User: How does a minibinder grip a surface where greasy side chains lie among charged ones? My target is a sequence from ClpA, the ATP-binding subunit of the Clp protease of Actinoplanes.

Target: MINDQSPLAHLDDRAKRTVELARRRAGGLHSRVIGPEHVLLALFAVRKGMAARAVASLSGSCAPAENAIAGALVPGPHPSPTHIPFTEACEQAMVRAARQARRLGDDRIGTEHLLLGLLQATGDPTVGRLSDLGVTYDAVHAEIERLRAEG

Starting binder: MTAEEFIEEIKKELKELKEKLKDYPYAEVFLFFLFLEFVIAADDDELVEIATKEYREIKKELRKEIEERERERER

Folding the sequences together gives this model.
């Protein structure tokens, strides 16, 4: 059951770009880990992705969400390791994203599934800050369904 | 495939990959994404919980082996 040597085979192109951008942002901040905040900022930077479109639709733009998240990130004092691991929180969010893709009947994990998986982290302060902006699991889920129906 | 067969395949596949990749610098990323394949394939959330437990056990073993090798190289 080992896949074809591509560890990202189950992500669509925009989700792959999101993961790579999250890694680069973590590295640029000298982080030793890729956390949910890095992935969230990357999701909003992939402007044509369904996640960024949904957030922009709910909030007028991704800027308020980006500002709420970026303000909490502090550069580390030392260069990142060559391989920057995901936090357990990020892994759990990706597991939830995979289940969201399956529930929706999708072949691959997209940016919309990553965002929904991240927003399911109960008690996460970053999720709370997004909720204060109206970017909640339920609002995003409904907006994704609306955007899919428009084609 | 029965739930029992699914669980045994998870254990087998993750363990085999861990042994193949324990010296490879990106082994943890490969292990995670193989585990994610099982999450995608799982018929229900109970199977996902079981797969997650198996993944965590094997990841702990891999991390210990990496840390031991890194300590030996620091000399």
């Amino acid at each position: 059951m080992i896949n074809d040597q591509s560890p990202l085979a189950h992500l669509d192109d925009r989700a792959k770009r999101t993961v790579e951008l999250a890694r680069r942002r973590a590295g640029g901040l000298h982080s030793r880990v890729i956390g949910p905040e890095h992935v969230l900022l990357a999701l909003f930077a992939v402007r044509k992705g369904m996640a960024a479109r949904a957030v922009a639709s709910l909030s007028g733009s991704c800027a308020p969400a980006e500002n709420a998240i970026a303000g909490a990130l502090v550069p580390g004092p030392h260069p990142s390791p060559t391989h920057i691991p995901f936090t357990e929180a990020c892994e759990q969010a990706m597991v939830r994203a995979a289940r969201q893709a399956r529930r929706l009947g999708d072949d691959r994990i997209g940016t919309e599934h990553l965002l929904l998986g991240l927003l399911q982290a109960t008690g996460d302060p970053t999720v709370g800050r997004l909720s204060d902006l109206g970017v909640t699991y339920d609002a995003v889920h409904a907006e994704i369904e609306r955007l899919r129906a428009e084609g | 495939m029965t739930a029992e067969e699914f669980i045994e395949e998870i254990k087998k596949e993750l363990k085999e990959l861990k042994e193949k990749l324990k010296d490879y610098p990106y082994a943890e990323v490969f292990l995670f994404f193989l585990f994610l394949e099982f999450v995608i394939a799982a018929d229900d959330d109970e199977l996902v919980e079981i797969a997650t437990k198996e993944y965590r056990e094997i990841k702990k073993e891999l991390r210990k082996e990496i840390e031991e090798r890194e300590r030996e190289r620091e000399r």

Advisor: It has to cover the nonpolar parts while leaving the charges with partners or water. Every structure and binding effect here is computed, not measured.

The binder's second helix lays F32, F33, L36, V39 and I40 across the target's N-terminal loop and the helix bearing M94, V95 and A98. Nearby, binder D43 and D45 pair with target arginines, and R56 and K59 with target glutamates. Each candidate mutates the template, the best binder so far.

User: What does L17F do?

Advisor: The candidate is more likely to bind, by the model, and becomes the template. In the first helix, L17 only grazes target I2, and F17 has no lasting target contact, so the contacts don't explain the gain.

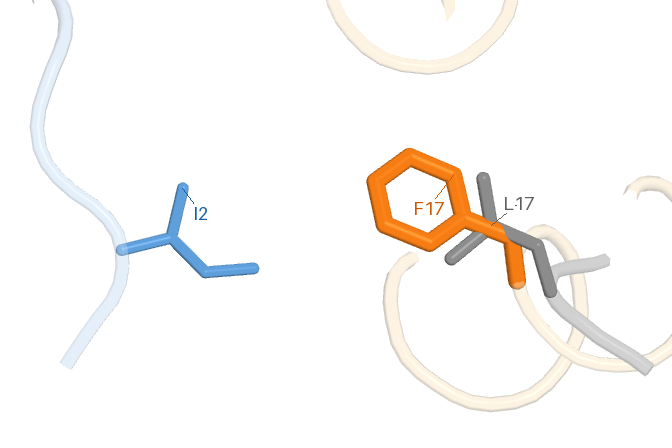
L17F near target I2, with the old side chain gray, the new one orange and target residues blue. Dashes in these pictures mark polar contacts in a single prediction; the text goes by what most predictions agree on, which may be fewer bonds.

User: And P25A/F33E?

Advisor: The model finds this far less likely to bind and cannot place it reliably. In the template, loop residue P25 touches target H83, and F33 nestles among target P7, L8, L11, F86 and M94. Burying a charge there is probably costly, though losing the proline may also matter.

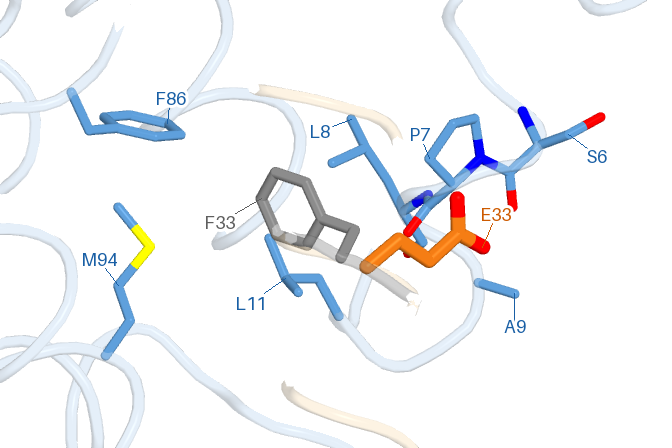
F33E overlaid on the template's pose, by target P7, L8, L11, F86 and M94.

User: What about I40Y?

Advisor: Binding is more likely, by the model, and Y40 is carried forward. Like isoleucine, it touches target H10 and hydrogen-bonds through its backbone to R102. It also reaches target A98, A101 and R102 with its ring and hydrogen-bonds to the D106 backbone. It seems to fill spare room while satisfying its hydroxyl.

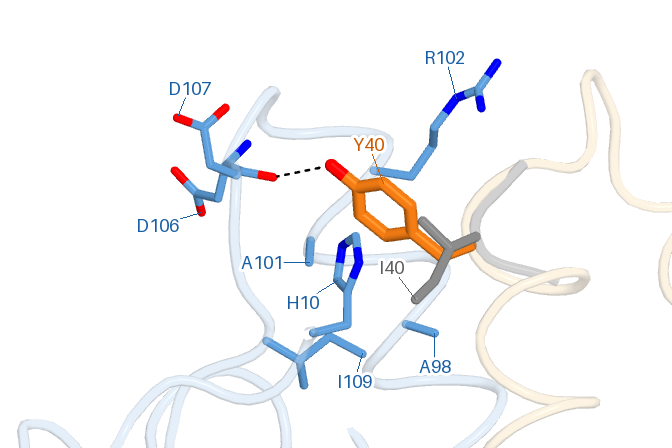
I40Y among target H10, A98, A101, R102 and D106.

User: F17I/L21A?

Advisor: This pair is less likely to bind, by the model. F17's faint touch on target P7 disappears, A21 just brushes target H83, and binder F33 loses target P7, F86 and M94. Smaller first-helix residues may support the binding helix less well.

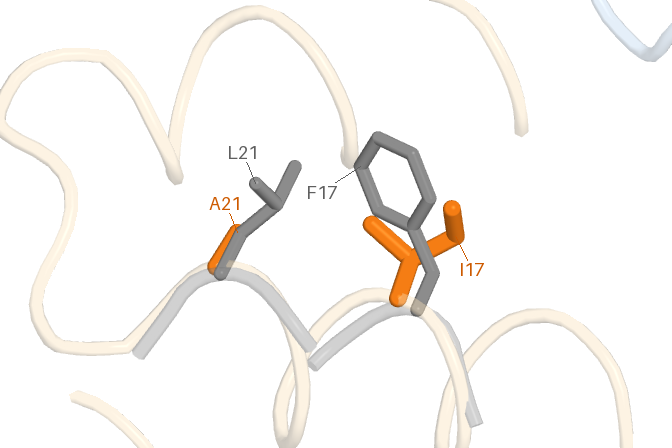
F17I/L21A, with the old binder overlaid on the new pose and no target residue close enough to draw.

User: How does F32A/F33I fare?

Advisor: The model rates it less likely to bind. A32 keeps target F86 and M94 but loses E91, while I33 leaves P7, L8, F86 and M94 and lies against L11, K16 and V19. The pose shifts, pulling binder L36 off target V95 and A98. Removing both rings may loosen the helix's seating.

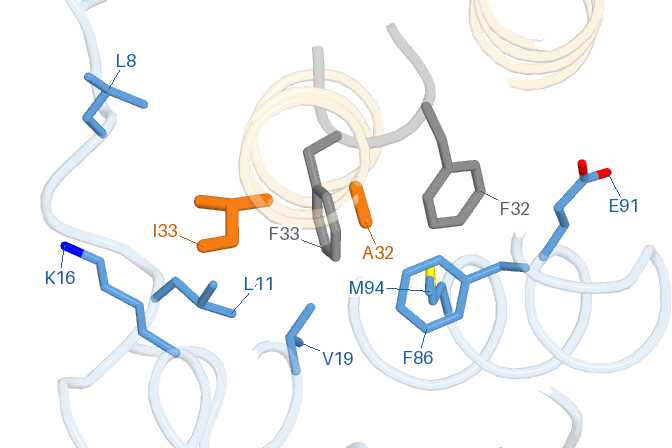
F32A/F33I by target L8, L11, K16, V19, F86, E91 and M94.

User: Y24E?

Advisor: It is about as likely to bind, by the model, so the template stays. This loop tyrosine only skims target M1, and glutamate finds no stable partner.

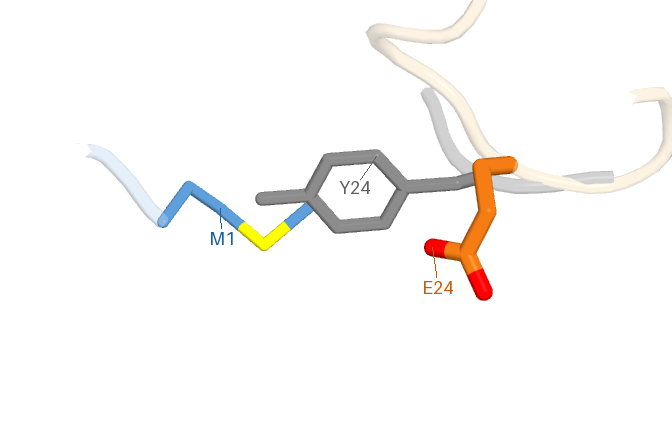
Y24E near target M1.

User: What happens with F32Y?

Advisor: The model makes binding far less likely. The ring still meets target F86, E91 and M94 and adds a hydrogen bond to the E91 backbone, but binder F33 loses target P7, F86 and M94. Accommodating the hydroxyl may disturb neighboring packing by more than the bond repays.

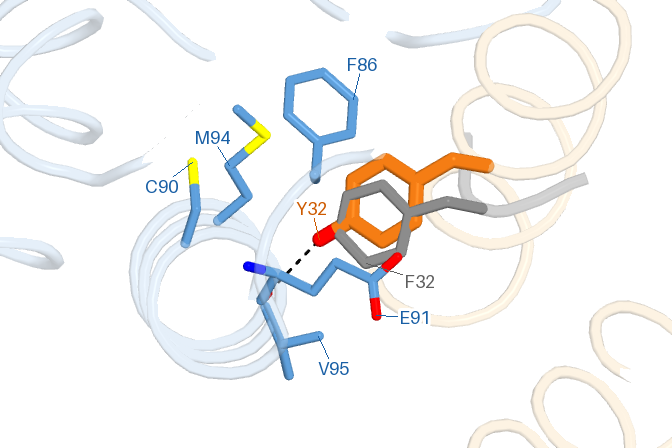
F32Y beside target F86, E91 and M94.

User: And Y24N?

Advisor: The modelled likelihood of binding is essentially unchanged. Asparagine also gives up the faint contact with target M1, which appears to be worth little.

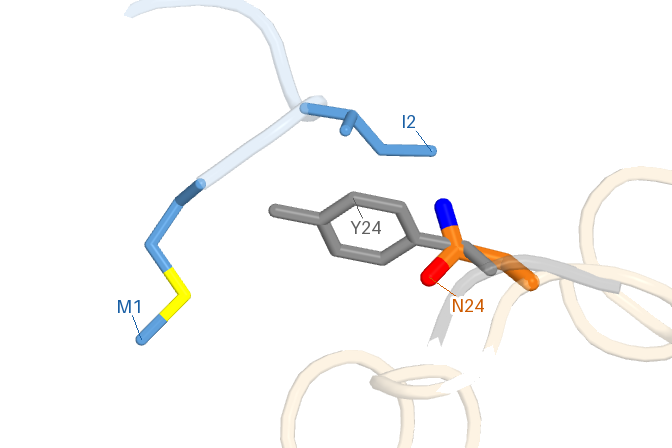
Y24N near target M1 and I2.

User: Y24F/A27R?

Advisor: Together they leave the binder less likely to bind, by the model. Light touches from Y24 to target M1 and A27 to target H83 vanish. Position 24's tolerance casts suspicion on the bulky R27, but the contacts offer no clear explanation.

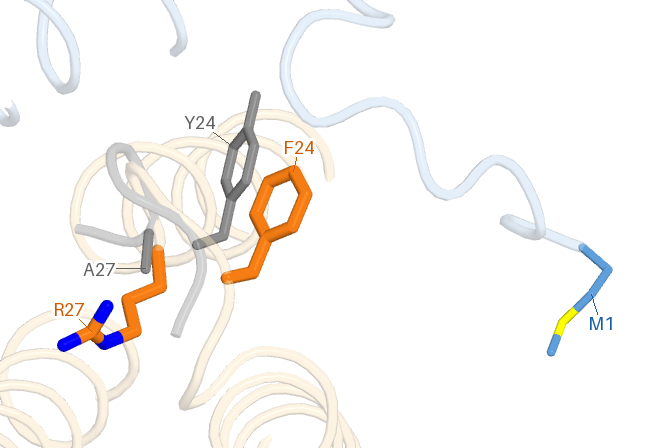
Y24F/A27R with target M1.

User: What does Y55R do in the third helix?

Advisor: By the model, it is far less likely to bind. Y55 lies against target E91 and hydrogen-bonds to it. Arginine substitutes a salt bridge, while binder R56 loses its own with target E88. Another positive charge beside binder R56 and K59 may crowd the cluster, and the ring's packing is gone.

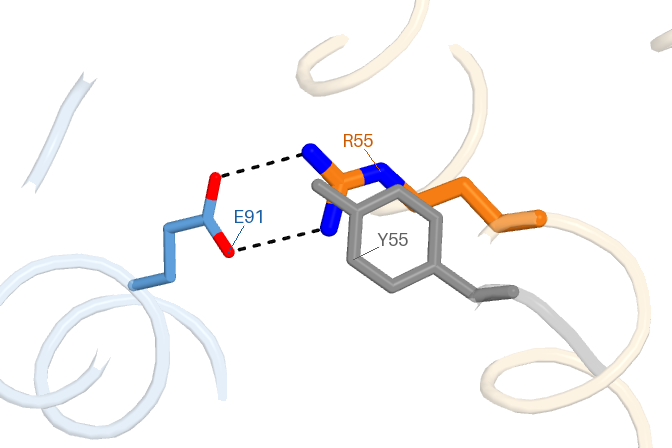
Y55R facing target E91.

User: How about F33K/D44P?

Advisor: This candidate is far less likely to bind, by the model. K33 abandons target P7, L8, F86 and M94 and forms a salt bridge with E20. P44 loses the aspartate's slight contact with target R99, and binder L36 and V39 lose packing against the target helix. The nonpolar patch probably rejects the charge, though proline could also distort the binder's loop.

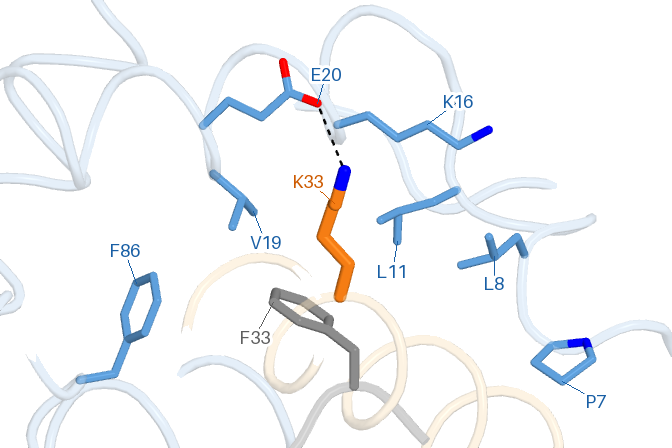
F33K by target P7, L8, L11, K16, V19, E20 and F86.

User: L36Y?

Advisor: It comes out less likely to bind in the model. Leucine covers target M94, V95 and A98. Tyrosine trades V95 for I109 and hydrogen-bonds to the M94 backbone, while binder F33 loses target L11, V19 and F86. The ring may be too large for this central spot.

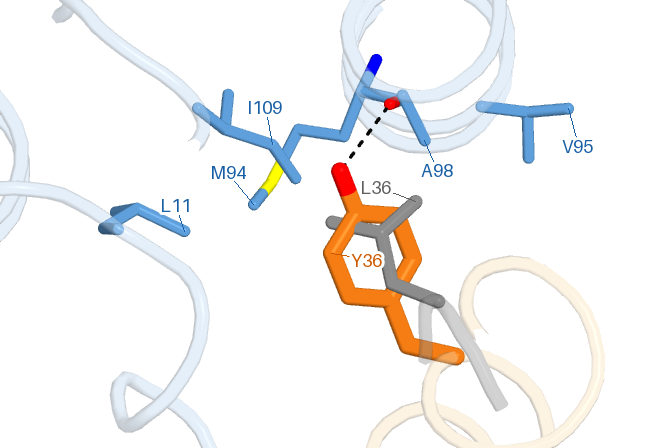
L36Y among target M94, V95, A98 and I109.

User: Does E37K change anything?

Advisor: The model finds it about equally likely to bind, and E37 stays. Lysine still rests against target H10 but loses the hydrogen bond to it and the contact with P7. Neither that bond nor the sign of the charge seems decisive.

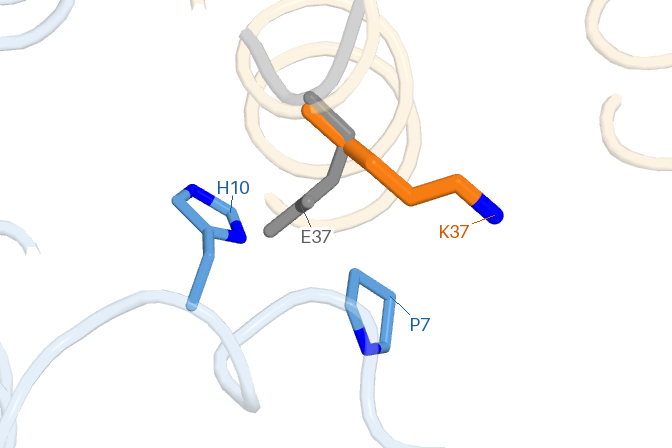
E37K beside target P7 and H10.

User: F35V/Y40W?

Advisor: Binding becomes less likely, by the model. V35 no longer reaches target V95. W40 extends to target D107, R108 and I109 and hydrogen-bonds to H10, but loses the bond to D106. Binder F33 and L36 also shed contacts. Tryptophan may pry at the interface, although V35 could equally be responsible.

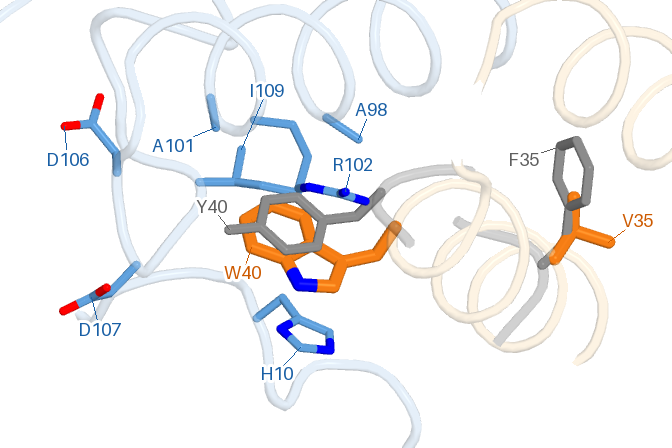
F35V/Y40W with target H10, A98, R102, D106, D107 and I109.

User: What about F17E/V39R?

Advisor: It is far less likely to bind, by the model, with no dependable pose. In the template, F17 grazes target P7, while V39 meets target V95 and R99 and hydrogen-bonds to R99 through its backbone. R39 could repel that arginine, and E17 could destabilize the binder's fold.

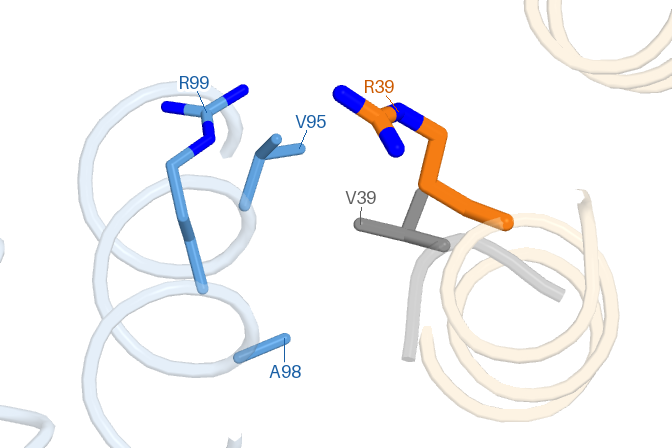
V39R by target V95, A98 and R99.

User: And Y26N/F33L?

Advisor: The model judges it more likely to bind, making it the new template. Loop position 26 still touches target R23. L33 keeps only target P7 and L8, while binder F32 takes over target V95 from F35, and Y40 gains target I109. A smaller nonpolar residue may let the helix settle, but neither mutation can be credited alone.

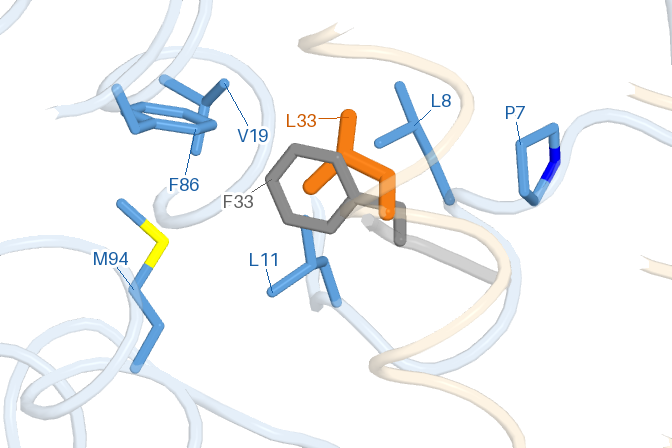
F33L by target P7, L8, L11, V19, F86 and M94.

User: D43N?

Advisor: It is no more or less likely to bind, by the model, so D43 stays. This loop residue's salt bridge with target R102 becomes a hydrogen bond, suggesting a neutral polar partner suffices.

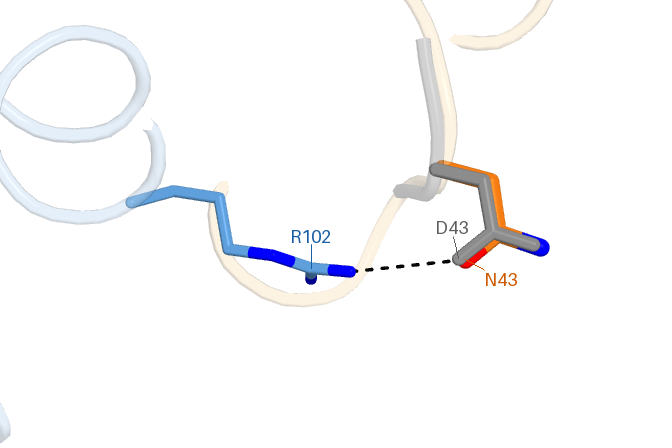
D43N facing target R102.

User: Which design is best overall, and what does this target want?

Advisor: The template carrying L17F/Y26N/F33L/I40Y is far more likely to bind than the start, by the model, and its predicted interface is confident.

Final binder: MTAEEFIEEIKKELKEFKEKLKDYPNAEVFLFLLFLEFVYAADDDELVEIATKEYREIKKELRKEIEERERERER

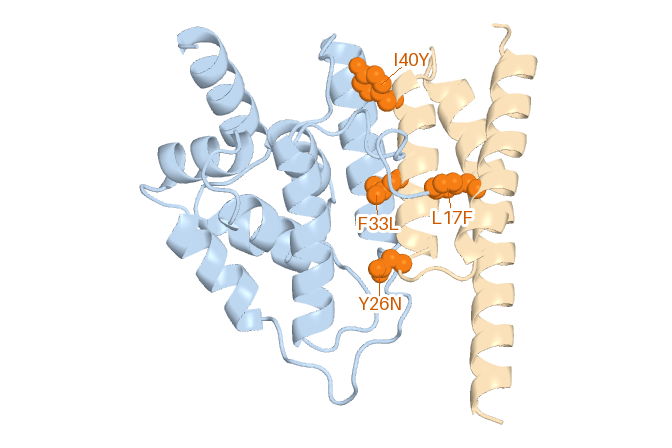
The final complex, with the target pale blue, the binder pale orange and side chains that differ from the start as orange spheres.

The predictions favor a nonpolar center on the binder's second helix: phenylalanine at 32 against target F86 and M94, leucine at 36 over M94, V95 and A98, and valine at 39 beside V95 and R99. Position 33 suits a nonpolar residue facing target P7 and L8, with leucine favored alongside N26.

Toward the rim, they favor binder Y40 reaching the target D106 backbone, and Y55 against target E91, flanked by salt bridges from R56 and K59. Binder D45 and a polar residue at 43 meet target R99 and R102. Phenylalanine is preferred at binder position 17 for unclear reasons, while 24 and 37 tolerate change.

They disfavor tyrosine at 32 or 36, arginine at 55 and, on evidence from paired mutations only, charges at 33 or 39. A new hydrogen bond or salt bridge is not expected to pay when the surrounding packing suffers.